# Tuning an antibody against a plasmid stabilization protein

Our target is a plasmid stabilization protein from the DPANN group: MYEIFLQPPAEHFIKNLIKEKQKKILDKIEELSENPQKGHELLGRLKGLRSLRIDTYRVIYKIKSAKLIVYVLSVGNRGNVYSKNIQNP

Our starting binder is an antibody Fv: VH: QVQLVQSGSEVKKPGASVKVSCKASGYTFTKYYISWVRQAPGQGLEWMGWINTKNGETKYGNNLQGRVTVTTDTSTATAYMEVRSLTSDDTAVYYCARTNSKRFSPGFDVWGQGTLVTVSS VL: DVVMTQSPLSLPVTLGQPASISCRSSQSLLYQNLFFSLNWFQQRPGQSPRRLIYKADDQSSGVPDRFSGSGSGTTFTLKISRVEAEDVGIYYCMQTLQGPYTFGQGTKVEIK

The predicted pose of the binder on its target:
């Protein structure tokens, strides 16, 4: 079972949502603890990262399989989440 | 309807063991943990531990000194709690509760009806 | 262990009036800068506990609107805006930030 850590950009985006949307997004993110492969692999400059779809939102994350950790790097609207500068720990 | 139904009350002598069952219905048993909580007469609530119903992993509270074993039977959607080497201090109502394994969605949203265990000479 | 301290332990109330119960934790209950892992339960006489509030201020499904939670960090409050006869019982706060999970001592609410 993977431990999930939200990075500051993901945390900040989620905190600014209404509670109903926060709950929906966090519930879906938490599914990654049992199934980290659920999102699709990203290509190009985001290679090595994954994207999980939640309605109009996207969750950009990285799997650290050796440590059993999922780092949630960014959350955003589908129209602009991929163009952001994503810090990869 | 989501429901936890516990086995009936028990009277035990000091030194005996008791095993309480908690049968789940109305949801996918392996998606949630089961916690056990006890309440001595006229006293507050004490968390005893949880079990991961999918893989059997357990975590226990500090006050039971290895006398408690929690198990599951996924084929019957039932959790069990056994307390060994009973003393009169173990007289309590024992509750099971559904808890969420997910840290973003805390549980304890569904409780069993409670099982009174009385330990007396 | 995280110690949870409730105040008052006994709360006589008048029907139709507001009531307030405090809960203090020995450390912050903030989880990942998102929410506080603090829950409130009601235990009516002879019944199992019933969750009223989770994440400090989120109301559980089926709980009357007169129940609300607030607080942050280490200090939390359960409020009943207008006490009804059915609200008699013992109220517990509980932290679920880290194991072992721990409860407050309980607050007995009774009609005076």
């Amino acid at each position: 079972m993977y431990e999930i850590f939200l990075q500051p950009p993901a945390e900040h985006f989620i905190k600014n949502l209404i509670k109903e949307k926060q709950k929906k997004i966090l519930d879906k993110i938490e599914e990654l603890s049992e199934n980290p492969q659920k999102g699709h692999e990203l290509l190009g400059r985001l290679k090595g990262l994954r994207s999980l779809r939640i309605d109009t939102y996207r969750v950009i994350y990285k799997i650290k399989s050796a440590k059993l950790i999922v780092y949630v790097l960014s959350v955003g609207n589908r129209g602009n989440v991929y163009s952001k500068n994503i810090q990869n720990p | 309807q989501v429901q936890l139904v516990q086995s009936g009350s028990e009277v035990k002598k000091p030194g005996a063991s008791v095993k309480v069952s908690c049968k789940a219905s109305g949801y996918t048993f392996t998606k949630y943990y089961i916690s056990w909580v006890r309440q001595a007469p006229g006293q507050g609530l004490e968390w005893m531990g949880w079990i991961n119903t999918k893989n059997g992993e357990t975590k226990y509270g500090n006050n039971l000194q290895g006398r408690v074993t929690v198990t599951t039977d996924t084929s019957t959607a039932t959790a069990y709690m056994e307390v060994r080497s009973l003393t009169s201090d173990d007289t309590a109502v024992y509750y099971c509760a559904r808890t969420n394994s997910k840290r973003f969605s805390p549980g304890f949203d569904v409780w069993g009806q409670g099982t009174l265990v009385t330990v007396s000479s | 262990d995280v110690v949870m301290t409730q105040s008052p332990l006994s709360l006589p109330v008048t029907l139709g009036q507001p009531a307030s119960i405090s809960c203090r934790s020995s450390q912050s209950l903030l989880y990942q800068n998102l929410f506080f892992s603090l829950n409130w339960f009601q235990q009516r006489p002879g019944q199992s506990p019933r969750r009223l509030i989770y994440k400090a201020d989120d109301q559980s499904s089926g709980v009357p609107d007169r129940f609300s939670g607030s607080g942050s960090g280490t200090t939390f409050t359960l409020k009943i805006s207008r006490v009804e006869a059915e609200d008699v019982g013992i109220y517990y706060c509980m932290q679920t930030l880290q194991g072992p999970y721990t409860f407050g001592q309980g607050t007995k609410v009774e009609i005076k």

The site spans a strand around Ile4 and Leu6 and the helical surface from Glu11 to Glu30. The binder meets it with CDR-H3 of the heavy chain (HC) and CDR-L1 and CDR-L2 of the light chain (LC). Residues without an HC or LC tag are the target's, and numbering is sequential along each chain.

Every structure and outcome you will see is computed, and none is measured.

## 1. HC Y33R + F104Y

We begin with two swaps. HC Tyr33 grazes Met1, while HC Phe104 rests on Leu6, Leu26 and Glu30. Predicted affinity falls, and the model cannot place the binder reliably. A hydroxyl may be unwelcome among those leucines, but either swap could be responsible.

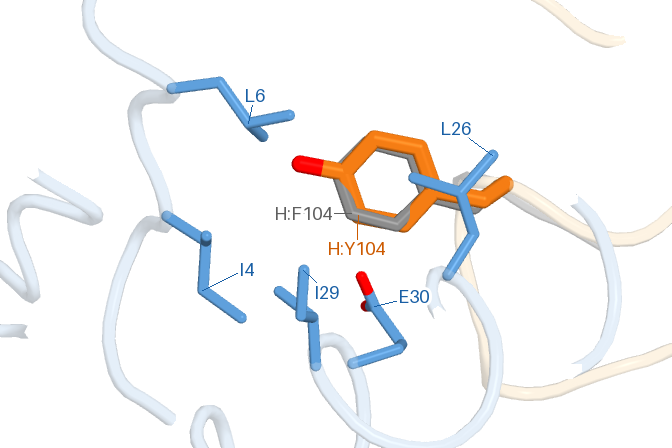
HC F104Y near Leu6, Leu26 and Glu30, with the old side chain gray, the new one orange and target residues blue. Dashes in these pictures mark polar contacts in a single prediction; a bond that most other predictions lack is treated as absent in the text.

## 2. HC S105L

HC Ser105, in CDR-H3, hydrogen-bonds to Asp27. With leucine there, predicted affinity falls and no dependable pose emerges. Leucine's side chain cannot make that bond and probably crowds a polar spot.

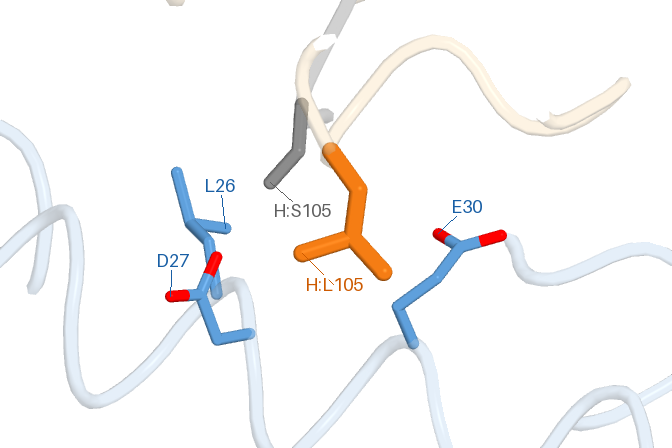
HC S105L near Leu26, Asp27 and Glu30.

## 3. LC L34I

In CDR-L1, LC Leu34 lies against Leu6, Glu11, Ile14 and Lys15. Isoleucine leaves predicted affinity about level, so we keep the starting design. The Lys15 contact goes, while HC Phe104 picks up Ile29 and LC Phe35 picks up Leu26. Either aliphatic shape seems acceptable.

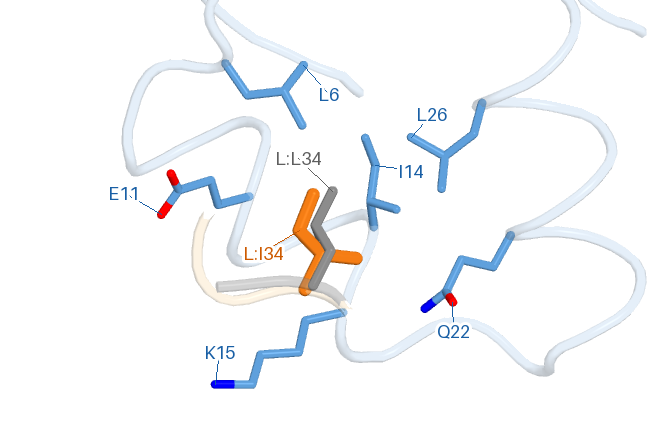
LC L34I among Leu6, Glu11, Ile14 and Lys15.

## 4. LC D58F + Q59R

Now to CDR-L2, where LC Asp58 forms a salt bridge with Lys19 and LC Gln59 has no lasting contact. Predicted affinity rises, and this pair becomes the current lead.

LC Phe58 lies across Gln22, Lys23 and Leu26, while LC Arg59 only brushes Lys23. CDR-H3 also resettles, losing two backbone hydrogen bonds to Glu30 as HC Phe104 reaches Ile29. Burying nonpolar surface may be worth more than an exposed salt bridge, though the swaps are not tested separately.

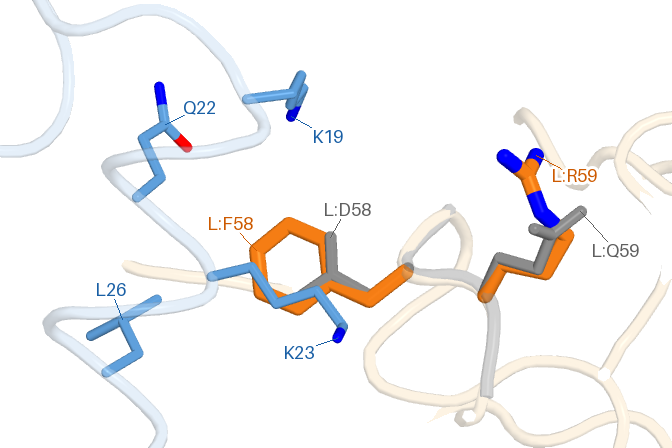
LC D58F + Q59R near Lys19, Gln22, Lys23 and Leu26, with the old binder laid onto the new pose.

## 5. HC S101I + S105Y + LC F58D

HC Ser101 skims Met1 and Ser33, HC Ser105 now hydrogen-bonds to Glu30, and LC Phe58 covers its patch of helix. Predicted affinity falls steeply, leaving no credible pose. Enlarging two serines while removing the ring offers several possible causes.

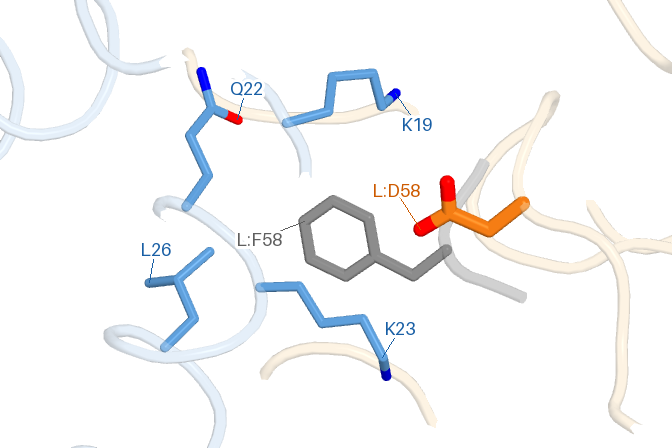
LC F58D beside Lys19, Gln22, Lys23 and Leu26.

## 6. HC S101Y + S105T + LC Y54L

The same serines change, along with the framework residue LC Tyr54, which leans on Lys23 and hydrogen-bonds to Asp27. The result is a large fall in predicted affinity, with the binder's position unresolved. Leucine cannot keep the Asp27 bond, and even threonine might crowd HC position 105, but we cannot divide the blame.

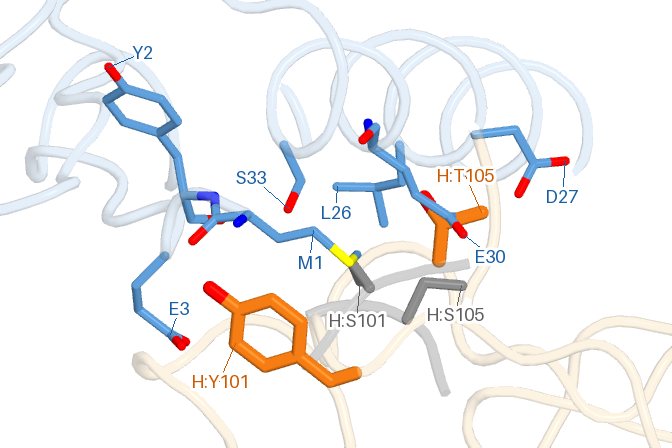
HC S105T + S101Y near Met1, Glu3, Asp27 and Glu30, with the variant laid onto the earlier pose.

## 7. LC Q32R + F58D

LC Gln32 hydrogen-bonds to the backbone of Ile4 and Leu6 and touches Phe5, while LC Phe58 covers Gln22, Lys23 and Leu26. Predicted affinity falls sharply, and the model settles on no pose. Disturbing both the strand and helix contacts may be too much.

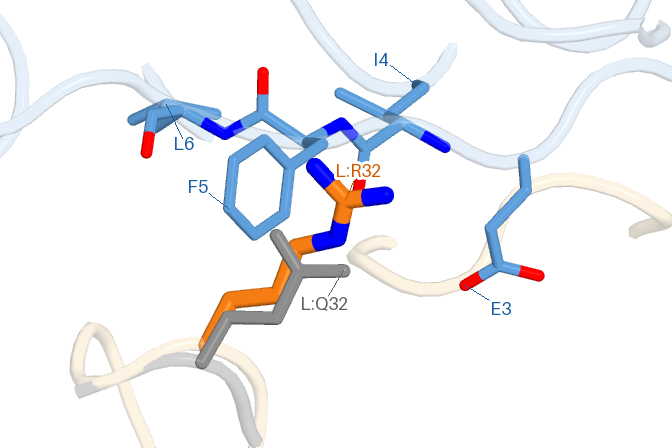
LC Q32R beside Glu3, Ile4, Phe5 and Leu6, with the variant laid onto the earlier pose.

## 8. LC Q32W + N33K

Here we change the strand-binding LC Gln32 and its neighbor LC Asn33, which makes a backbone hydrogen bond to Lys15. Predicted affinity falls.

The binder shifts. LC Trp32 keeps the Ile4 bond and nestles against Ile4, Leu6, Leu26 and Glu30, while LC Lys33 meets Glu11. The Leu6 and Lys15 bonds disappear, and HC Phe104 loses Ile4 and Ile29. Perhaps the tryptophan competes for that phenylalanine's place.

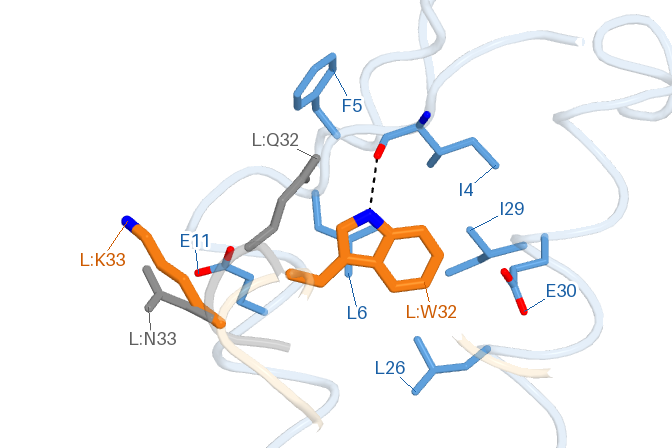
LC Q32W + N33K near Ile4, Leu6, Glu11, Leu26 and Glu30.

## 9. LC Q32K

This step changes LC Gln32 alone, at its contact with the Ile4 and Leu6 backbone. Predicted affinity falls a long way, and no trustworthy pose remains. Glutamine's amide can both donate and accept hydrogen bonds, which suits a strand edge. Lysine, arginine and tryptophan side chains only donate, a likely common shortcoming.

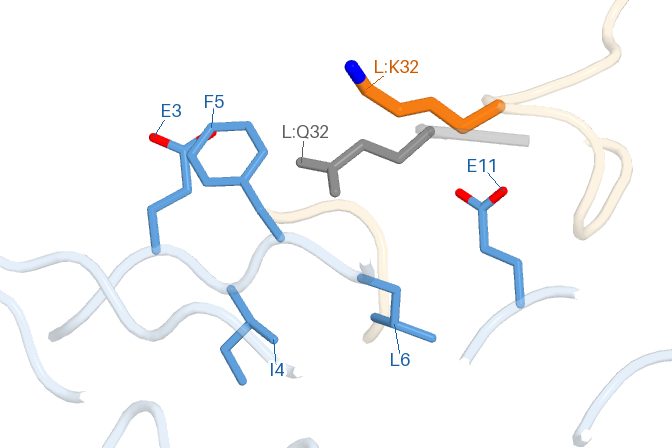
LC Q32K near Glu3, Ile4, Phe5 and Leu6.

## 10. HC K31R + LC D57N + T96V

HC Lys31, in CDR-H1, rests on Glu34. LC Asp57 forms a salt bridge with Lys19, and LC Thr96, in CDR-L3, stays clear of the target. Predicted affinity rises, and all three swaps join the current lead.

HC Arg31 stays on Glu34, LC Asn57 trades the salt bridge for a backbone hydrogen bond to Lys19, and LC Val96 still makes no steady contact. Elsewhere, LC Tyr31 loses a bond to Glu3. These contacts do not single out a cause.

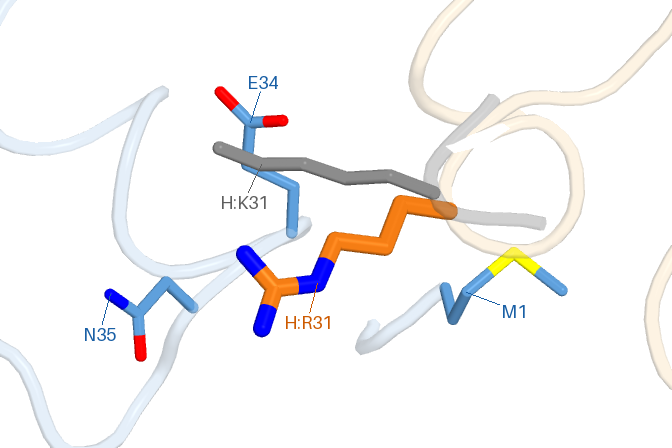
HC K31R near Met1, Glu34 and Asn35, with the old binder laid onto the new pose.

## 11. HC K102D

HC Lys102 sits at the edge of contact with Glu3. When we reverse its charge, predicted affinity falls. The aspartate only grazes Tyr2, Glu3 and Ile4, and HC Tyr33 slips off Met1. Repulsion from Glu3 is a plausible reason.

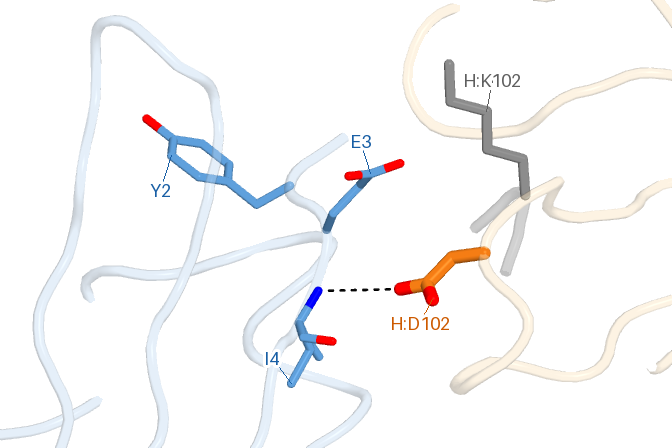
HC K102D beside Tyr2, Glu3 and Ile4.

## 12. HC F104Y

In the current lead, HC Phe104 nestles among Ile4, Leu6, Ile29 and Glu30. Adding one hydroxyl brings a steep fall in predicted affinity and leaves the pose undetermined. As in step 1, this largely nonpolar pocket probably lacks room or a bonding partner for it.

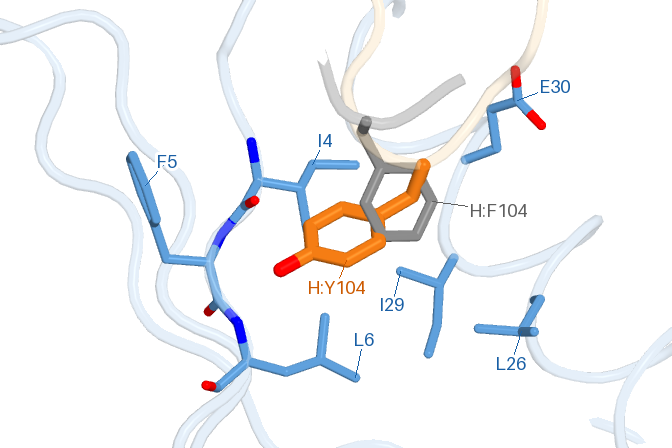
HC F104Y among Ile4, Leu6, Leu26, Ile29 and Glu30, with the variant laid onto the earlier pose.

## 13. LC Y54W

LC Tyr54 lies against Lys23 and Asp27 and hydrogen-bonds to the latter. With tryptophan, predicted affinity falls heavily, and the model finds no convincing placement. Like leucine in step 6, tryptophan lacks the hydroxyl, suggesting that the Asp27 bond matters. Its bulk may also interfere.

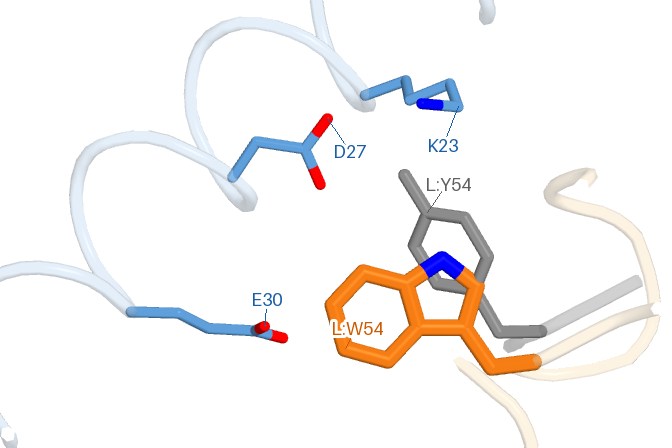
LC Y54W near Lys23, Asp27 and Glu30.

## 14. HC R31Y + LC N33W + K55Q

HC Arg31 contacts Glu34, LC Asn33 lightly touches Glu11 and Lys15, and LC Lys55 forms a salt bridge with Glu30. Predicted affinity falls far, with no reliable complex to inspect. Removing two positive charges beside glutamates could explain it, as could the bulky tryptophan.

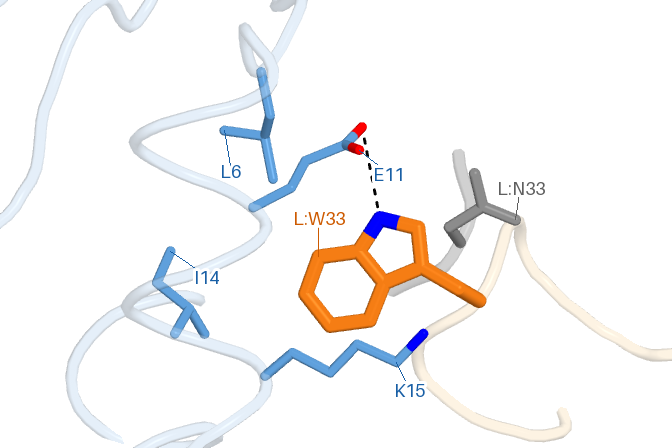
LC N33W near Leu6, Glu11, Ile14 and Lys15.

## 15. HC S101Y

By now HC Ser101 hydrogen-bonds to Glu3. Swapping in tyrosine makes predicted affinity fall. The ring finds no lasting contact, HC Tyr33 leaves Met1, and LC Tyr54 packs less against Asp27, although LC Gln32 gains a bond to Ile4. A small polar residue seems to fit best, consistent with steps 5 and 6.

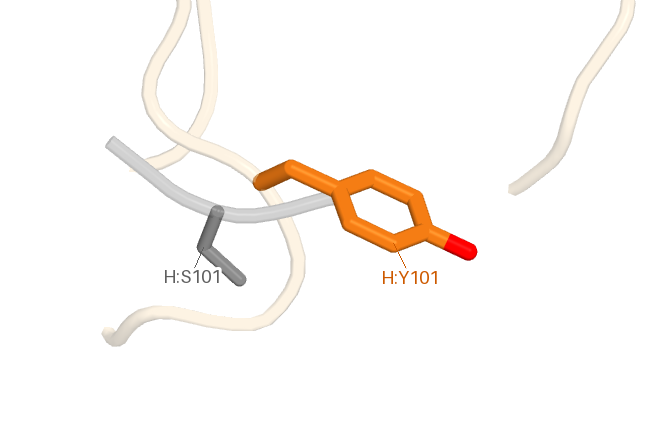
HC S101Y, with the old binder laid onto the new pose and no target residue close enough to draw.

## 16. LC Y31S

LC Tyr31, in CDR-L1, hydrogen-bonds to the backbone of Ile4. With serine, predicted affinity rises, and we adopt this as the current lead.

The serine makes no steady contact itself. Instead, LC Gln32 takes up the Ile4 bond and settles against Leu6, while LC Leu34 moves from Leu6 and Glu11 toward Lys15. Removing the ring probably lets the glutamine engage the strand more fully.

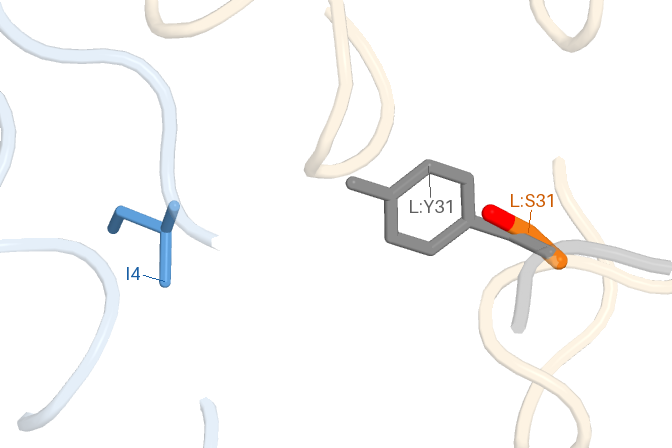
LC Y31S near Ile4.

## 17. LC Q32K + F58D

LC Gln32 bonds to Ile4 and Leu6, and LC Phe58 spans Lys19, Gln22, Lys23 and Leu26. Predicted affinity falls sharply, and the pose is again unresolved. The lysine alone did as much in step 9, so we cannot tell what losing the ring costs.

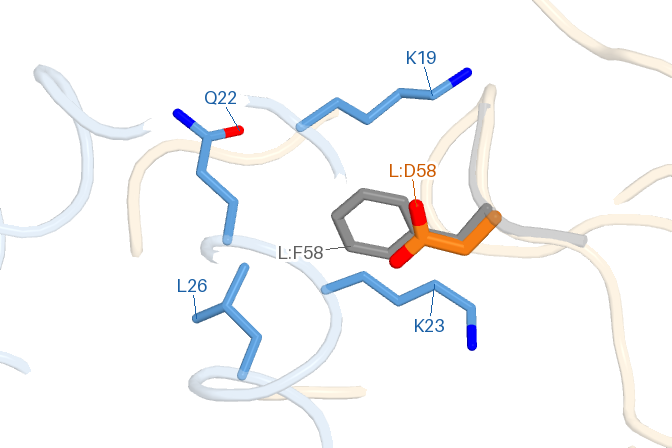
LC F58D near Lys19, Gln22, Lys23 and Leu26, with the variant laid onto the earlier pose.

## What this target wants

The best design comes from step 16 and carries HC K31R with LC Y31S + D57N + D58F + Q59R + T96V. Its predicted affinity is far above the starting design's, and its modelled interface is moderately confident.

Here is its sequence: VH: QVQLVQSGSEVKKPGASVKVSCKASGYTFTRYYISWVRQAPGQGLEWMGWINTKNGETKYGNNLQGRVTVTTDTSTATAYMEVRSLTSDDTAVYYCARTNSKRFSPGFDVWGQGTLVTVSS VL: DVVMTQSPLSLPVTLGQPASISCRSSQSLLSQNLFFSLNWFQQRPGQSPRRLIYKANFRSSGVPDRFSGSGSGTTFTLKISRVEAEDVGIYYCMQVLQGPYTFGQGTKVEIK

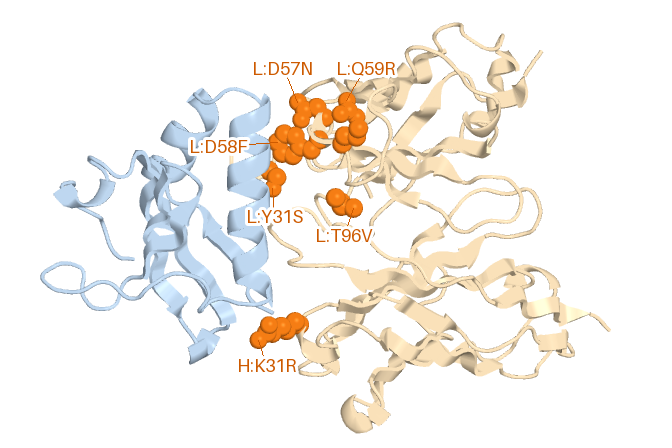
The final complex, with the target pale blue, the binder pale orange and side chains that differ from the start as orange spheres.

The predictions favor three anchors: HC Phe104 in the pocket of Ile4, Leu6, Leu26 and Ile29, LC Gln32 on the strand backbone, and LC Tyr54 bonded to Asp27. Around them, they favor a small residue at LC 31, an aliphatic one at LC 34 and serines at HC 101 and 105.

Positive charge appears to suit the target's acidic residues, with HC Lys102 near Glu3 and, less directly tested, LC Lys55 at Glu30 and HC Arg31 at Glu34. On the helix from Lys19 to Leu26, the predictions favor LC Phe58 and Asn57 over two aspartates, although each arrives with other swaps.

They argue against a hydroxyl at HC 104, a positive charge at LC 32, tryptophan at LC 54, an acid at HC 102 and extra bulk at either CDR-H3 serine.